# A nanobody against a Streptomycetaceae carrier domain

The surface this nanobody covers is a mostly helical patch, bordered by loop, on a carrier domain-containing protein from Streptomycetaceae. Every structure and outcome here is computed, and none rests on a binding measurement.

Target sequence: MDELTATVDRMVTDLVGTPGVSGADAMDLPLADRGVDSMGVVMLIARLEQELGVRFPAGTMNRQTFATVRTVVEALRGLLDPAAGA

Starting nanobody: EVQLVESGGGLVQPGGSLRLSCAASGRILSILAMGWYRQAPGKGRELVAGISSSGSYTGYADSVKGRFTISRDNAKNTLYLQMNSLRPEDTAVYYCAFYVRVRRGGRPEYTLYWGQGTLVTVSS

Predicted structure:
Amino acid sequence: MDELTATVDRMVTDLVGTPGVSGADAMDLPLADRGVDSMGVVMLIARLEQELGVRFPAGTMNRQTFATVRTVVEALRGLLDPAAGA
Amino acid sequence: EVQLVESGGGLVQPGGSLRLSCAASGRILSILAMGWYRQAPGKGRELVAGISSSGSYTGYADSVKGRFTISRDNAKNTLYLQMNSLRPEDTAVYYCAFYVRVRRGGRPEYTLYWGQGTLVTVSS
Repeated sequence: MDELTATVDRMVTDLVGTPGVSGADAMDLPLADRGVDSMGVVMLIARLEQELGVRFPAGTMNRQTFATVRTVVEALRGLLDPAAGA
Repeated sequence: EVQLVESGGGLVQPGGSLRLSCAASGRILSILAMGWYRQAPGKGRELVAGISSSGSYTGYADSVKGRFTISRDNAKNTLYLQMNSLRPEDTAVYYCAFYVRVRRGGRPEYTLYWGQGTLVTVSS
């Protein structure tokens, strides 16, 4: 598990307050099923922006981007390495 | 410790308006996000509206879109909910929640704090 993925997974776990879900299977589990509601998504965005120094564009604020840990990580890689995905 | 105090609840007729306020106090490094939830008798707590610290991200439950407006005053660490065109189904205890960064043991910690709630009753 890479460092970015571990960071996102830890933030989700902290937000919902339950450890619940193990390892690689957690990457593709819908965030709603982990207990993340729409406010939880807002909180996750704010924490990611604060911790990683990024800004999510308004167009990325949709259920596809914040569906799973995996989709959040893919969006973050585009923001952190604009040459790769810009 | 961070404390949240809601105010502005009360009894109002259908079609009326109320404005809820929620003031945060205590040792806060930064406020990241805030929101309003509500809980009707015998039901689960549901999100009403959320807002990011910058104000650039807002979200509303479908049932309140166009009737409720979330806003904040950064200078006062205060969250607001303007509720218009109120309906009997809006009757609930309303809770504010603040997602904040606080300092514990020399490192930042992120914590969600909840208010104690304010009752809104919409009835003839």

Numbering runs sequentially along each chain and follows no antibody scheme. Edits are always in the binder. Each step is compared with the baseline, the best design so far.

## The binder's face opposite target M39 to E51

Step 1. Binder G35 in CDR1 and G50 in CDR2 just graze target M39, while Y99 in CDR3 rests on target L15, M43 and R47 and hydrogen-bonds to that arginine. What do G35R, G50Q and Y99E do together?

Result: Predicted affinity is lower, and the starting design remains the baseline. No reliable binding pose emerges. Long side chains replacing glycines may crowd the interface, but no single edit can be blamed.

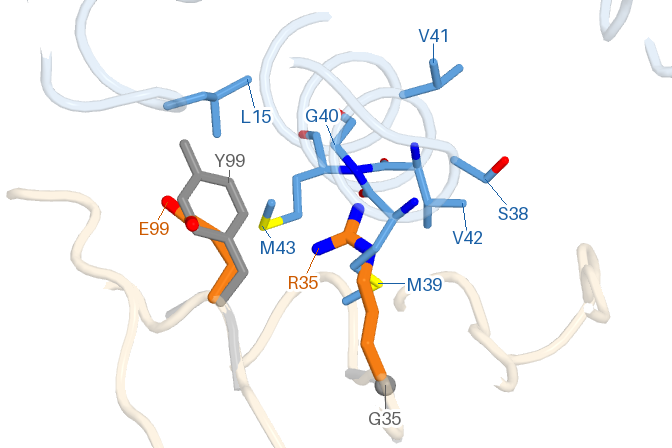
Y99E and G35R, laid onto the earlier pose near target L15, M39 and M43, with old side chains in gray, new ones in orange and target residues in blue. Each close-up shows one of several predicted models, with close polar atoms joined by dashes; the text counts only contacts that most of the models share.

Step 2. What happens when Y99D alone replaces the tyrosine lying against target L15, M43 and R47?

Result: The edit is expected to enhance affinity and joins the baseline. D99 still touches target M43 and forms a salt bridge with target R47. Binder R101 also gains a salt bridge to target E51, binder L32 reaches target Q50, and binder A33 meets target V42. A short acid probably suits the nearby arginine. The longer glutamate of step 1 comes with other edits, so the two acids cannot be compared directly.

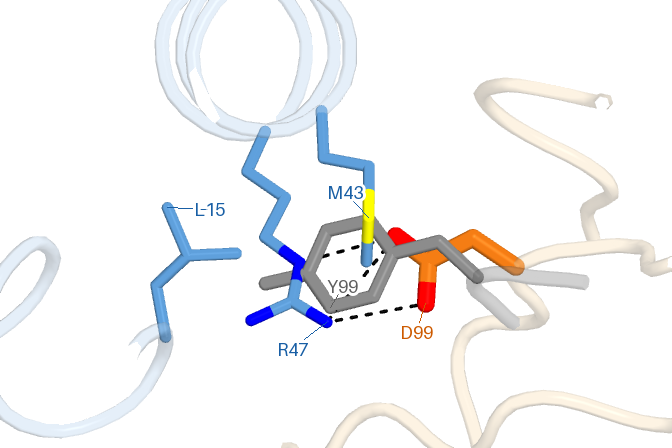
Y99D beside target L15, M43 and R47.

Step 3. Binder L32 in CDR1 lies against target A46, R47 and Q50, binder G35 skims target M39, and P108 in CDR3 touches target E51. How does the combination L32E, G35M and P108N fare?

Result: By the model, this variant is far less likely to bind, and it is dropped. Without a dependable pose, its contacts offer no explanation. Burying a charge at position 32 or adding bulk at 35 could each be costly.

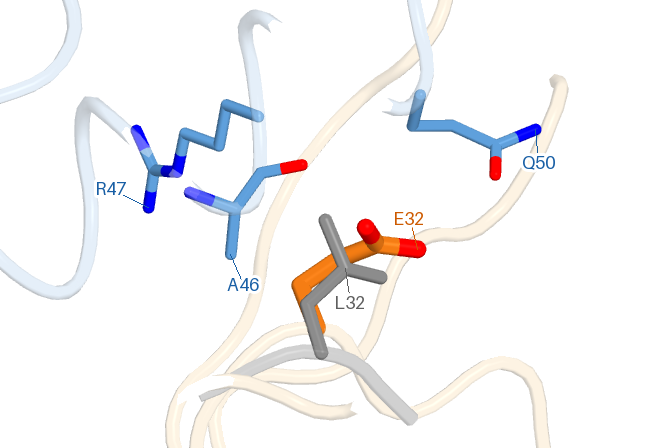
L32E with target A46, R47 and Q50.

Step 4. The methyl group of A33 in CDR1 sits against target V42 and M43. What is the effect of A33L?

Result: Predicted affinity is much lower, so alanine stays. The model cannot place the variant with confidence. Leucine matches these nonpolar neighbors chemically, which suggests that the trouble is a lack of room.

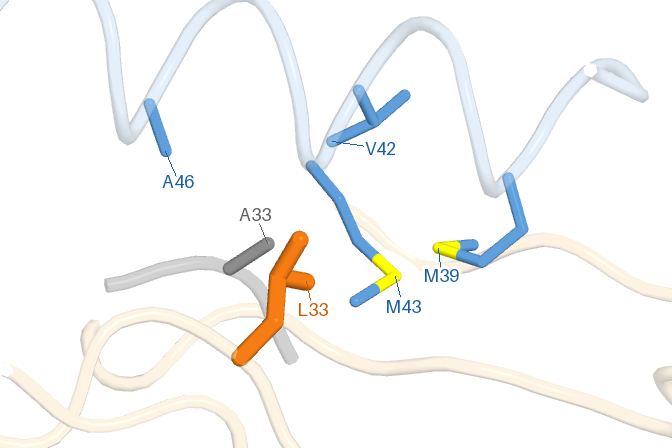
A33L among target M39, V42, M43 and A46.

Step 5. Binder L32 contacts target A46, R47 and Q50, and binder P108 contacts target E51. Y110 in CDR3 leans on target R47 and E51, hydrogen-bonding to the latter. What follows from L32V, P108H and Y110F?

Result: The set is expected to reduce affinity sharply and is not kept. No trustworthy pose is found. Valine has less reach than leucine, histidine frees a backbone that proline restrains, and phenylalanine lacks tyrosine's hydroxyl. Any of these might contribute.

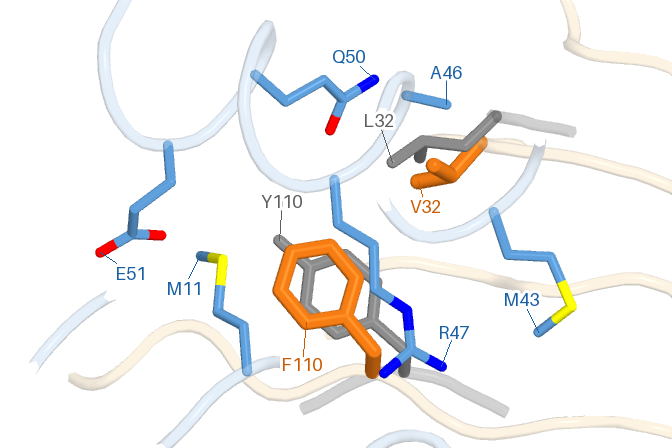
L32V and Y110F near target A46, R47, Q50 and E51.

Step 6. R101 in CDR3 touches target Q50 and pairs its charge with target E51. What does R101T do?

Result: Binding is much less likely by the model, and the baseline keeps arginine. T101 still touches target Q50, but the salt bridge is gone. Because this edit is made alone, it points to that charge pair as an important part of the interface.

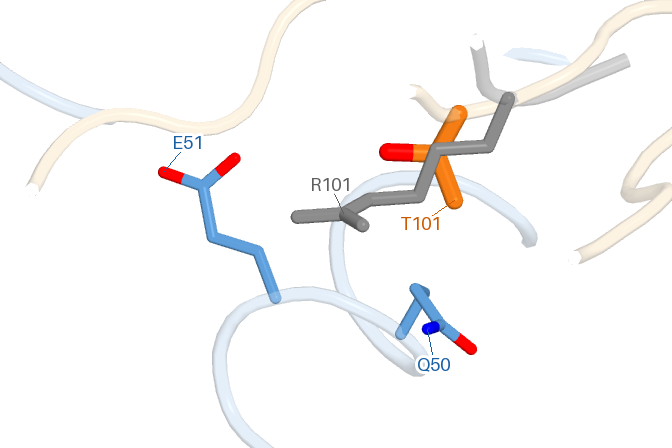
R101T next to target Q50 and E51.

## CDR2 around target V42

Step 7. G59 in CDR2 has only a glancing contact with target V42. How does G59T compare?

Result: Predicted affinity is higher, and T59 is carried forward with D99. The threonine settles against target S38 and V42, while binder framework residue L47 loses touch with target S38. With a methyl and a hydroxyl, threonine probably fills a small gap between a nonpolar and a polar neighbor.

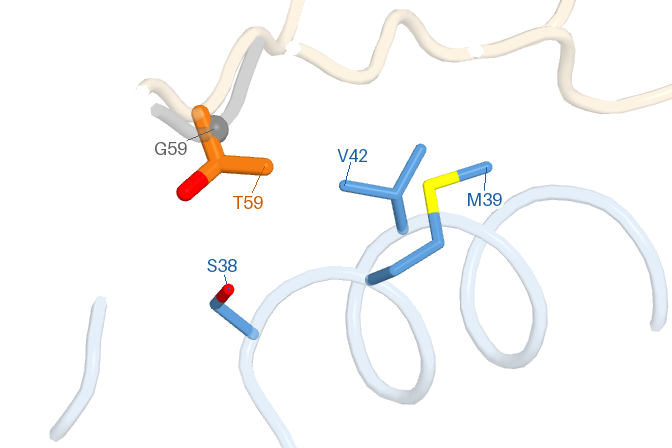
G59T with target S38, M39 and V42.

Step 8. The ring of Y57 in CDR2 covers target V41, V42, I45 and M61. What comes of Y57R?

Result: This edit is expected to reduce affinity, so tyrosine remains. Of those partners, R57 retains only target M61. A new hydrogen bond from binder T59 to target S38 apparently does not compensate. A flexible, charged side chain seems a poor cover for this hydrophobic patch.

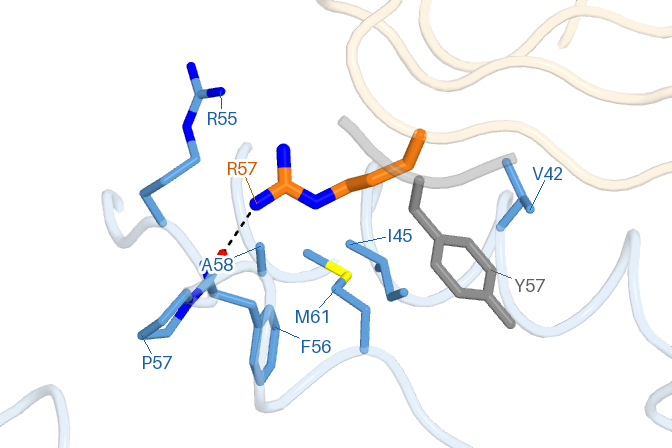
Y57R near target V42, I45, R55 and M61.

## CDR3 around target M43

Step 9. Binder D99 touches target M43 and makes a salt bridge with target R47. What happens with D99N, similar in shape but neutral?

Result: The variant is less likely to bind, by the model, and is set aside. It docks differently, with N99 touching target D37 and hydrogen-bonding to the backbone of target G35. This suggests that aspartate's charge helps hold the binder in position at target R47.

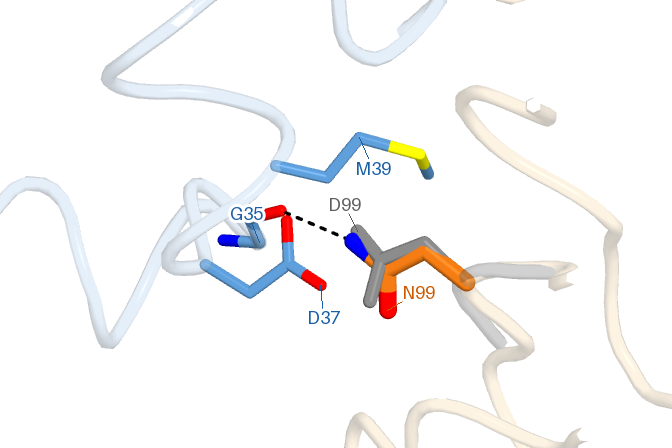
D99N near target G35, D37 and M39, with the old binder laid onto the new pose.

Step 10. L112 in CDR3 only brushes target M43. What does L112F change?

Result: Predicted affinity is lower, and leucine is retained. F112 lies against target M39 and M43, but binder P108 comes away from target E51. The larger ring may displace CDR3, gaining local contact at a cost elsewhere in the loop.

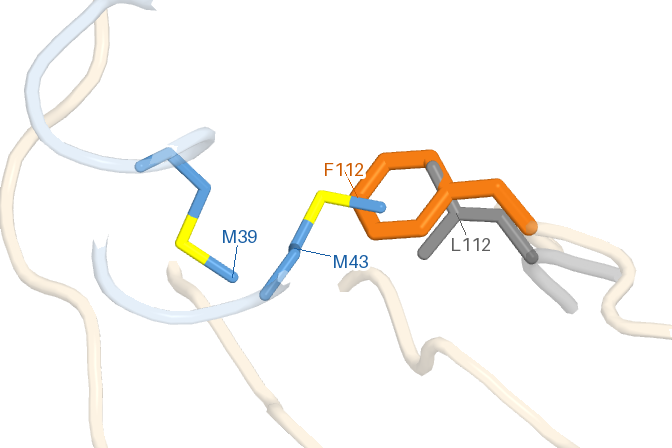
L112F beside target M39 and M43.

## The CDRs along the target helix and adjoining loop

Step 11. I51 in CDR2 scarcely reaches target V42. How does the design respond to I51F?

Result: A large reduction in affinity is expected, and the baseline is unchanged. F51 is just as marginal a contact. Elsewhere, binder A33 and T59 leave target V42 and binder R101 loses its salt bridge to target E51, although binder Y110 gains target Q50. Isoleucine probably acts indirectly, supporting the binder's own structure.

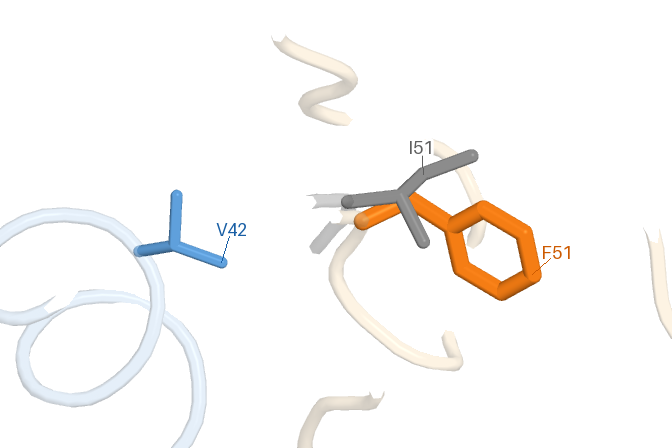
I51F and target V42.

Step 12. S30 in CDR1 grazes target Q50, while S52 and S56 in CDR2 graze target V42 and M61, respectively. What do S30K, S52V and S56H do together?

Result: By the model, this design is more likely to bind, and all three edits enter the baseline. K30 rests on target Q50, and V52 nestles among target V42, I45 and A46. H56 hydrogen-bonds to target E49 and touches target R55 and M61.

In the binder's framework, Y37 gains target M39 and L47 regains target S38. Binder L32, A33 and Y57 lose target A46, V42 and V41, respectively. Nonpolar cover on the helix and a polar bond at its edge plausibly outweigh those losses, though each edit's share is unknown.

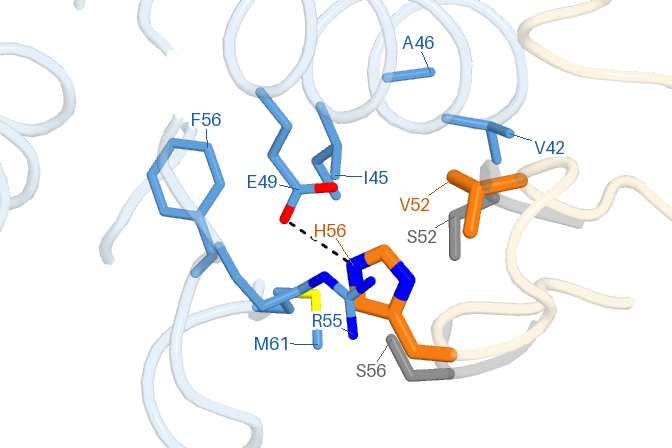
S56H and S52V with target V42, I45, A46, E49, R55 and M61.

Step 13. Binder D99 still meets target M43 and pairs with target R47. What does D99G do?

Result: Predicted affinity is far lower, so aspartate stays. The model finds no convincing docking arrangement. Glycine can supply neither the charge nor the side-chain packing, and it may also loosen the base of CDR3.

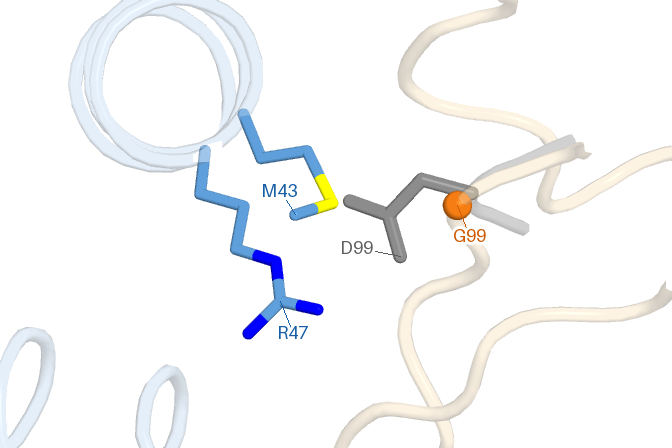
D99G, laid onto the earlier pose beside target M43 and R47.

Step 14. Binder Y57 now covers target V42, I45 and M61. How does Y57L compare?

Result: Leucine is expected to reduce affinity and is not adopted. It touches the same target residues, so the contacts alone do not explain the difference. Taken with step 8, this suggests that a broad ring like tyrosine's fits the patch more closely.

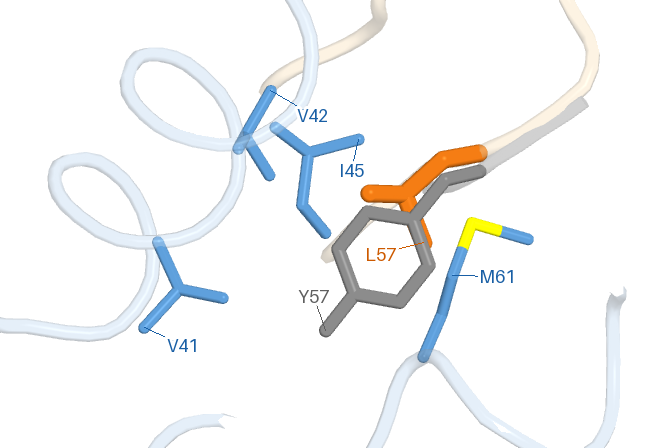
Y57L against target V41, V42, I45 and M61.

Step 15. Binder G35 skims target M39, binder G50 skims target M39 and V42, and binder P108 rests on target E51. What is the effect of G35A, G50D and P108L?

Result: Predicted affinity is lower, and none of the edits is kept. A35 meets target M39. D50 touches target M39 and V42 and hydrogen-bonds to target S38 and the M39 backbone, while L108 has no lasting contact. Binder K30 and T59 gain hydrogen bonds to target Q50 and S38, respectively, but binder L32 leaves target R47 and binder L47 leaves target S38 and M39. The new bonds may not repay the lost packing and the burial of an acid with no positive partner on the target.

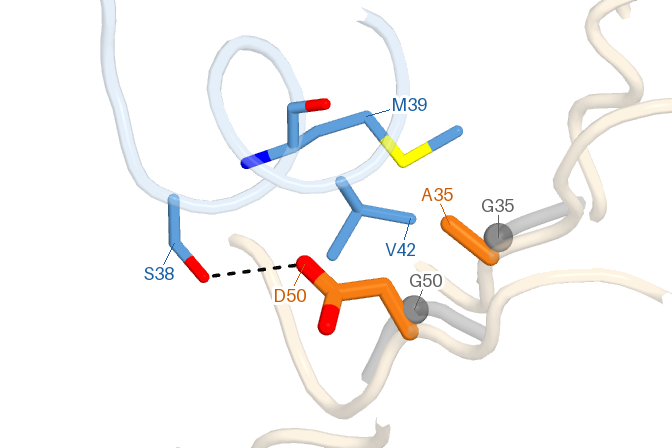
G50D and G35A near target S38, M39 and V42.

Step 16. Binder I51 brushes target V42, binder Y57 covers target V42, I45 and M61, and binder D99 engages target M43 and R47. What happens with I51P, Y57H and D99T?

Result: The model makes binding far less likely, and the baseline stands. The pose shifts: P51 meets target S38, M39 and V42, H57 has no stable partner, and T99 touches target M43 without a salt bridge. Binder A33 moves from target M43 to M39 and V42, binder Y37 hydrogen-bonds to target D37, and binder L32 leaves target R47 and Q50. Losing the charge at 99 may let the binder slide, as in step 9, but the other edits could also contribute.

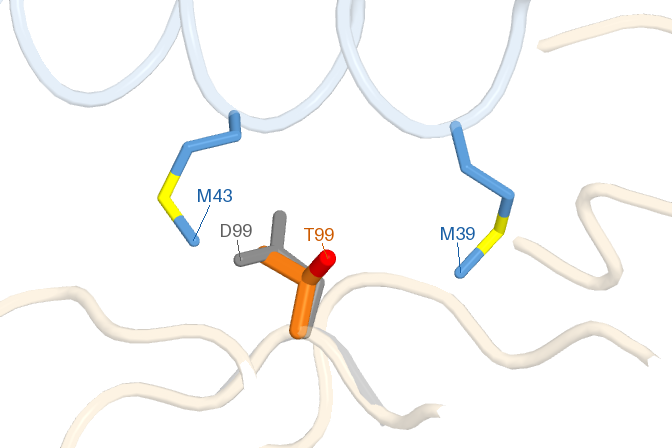
D99T near target M39 and M43, with the old binder laid onto the new pose.

## The whole interface

The best design is the baseline from step 12, carrying S30K, S52V, S56H, G59T and Y99D. Its predicted affinity is much higher than that of the starting nanobody, and its interface is modelled with confidence.

Final nanobody: EVQLVESGGGLVQPGGSLRLSCAASGRILKILAMGWYRQAPGKGRELVAGIVSSGHYTTYADSVKGRFTISRDNAKNTLYLQMNSLRPEDTAVYYCAFDVRVRRGGRPEYTLYWGQGTLVTVSS

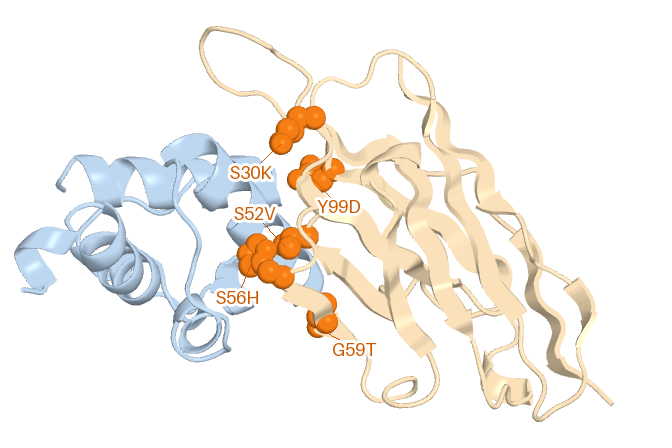
The final complex, with the target in pale blue, the binder in pale orange and side chains that differ from the start as orange spheres.

The predictions favor complementary charges in CDR3: aspartate at 99 for target R47 and arginine at 101 for target E51. Single edits support both. Binder Y110 hydrogen-bonds to target E51, and binder R107 pairs with target D14 despite lying close to the like-charged target R10, but neither is tested alone.

Over the target's nonpolar M39, V42, M43, I45 and M61, the predictions favor a close fit: a small alanine at binder position 33, tyrosine's ring at 57 and a compact threonine at 59, with isoleucine at 51 behind them. Lysine at 30, valine at 52 and histidine at 56 are favored as a group.

The predictions argue against neutralizing binder D99 or R101, replacing Y57 with arginine or leucine, and adding bulk at 33, 51 or 112. Binder L32, G35, G50 and P108 are also safer left alone, although that evidence comes only from combined edits. A new contact should always be weighed against the packing and salt bridges it may disturb.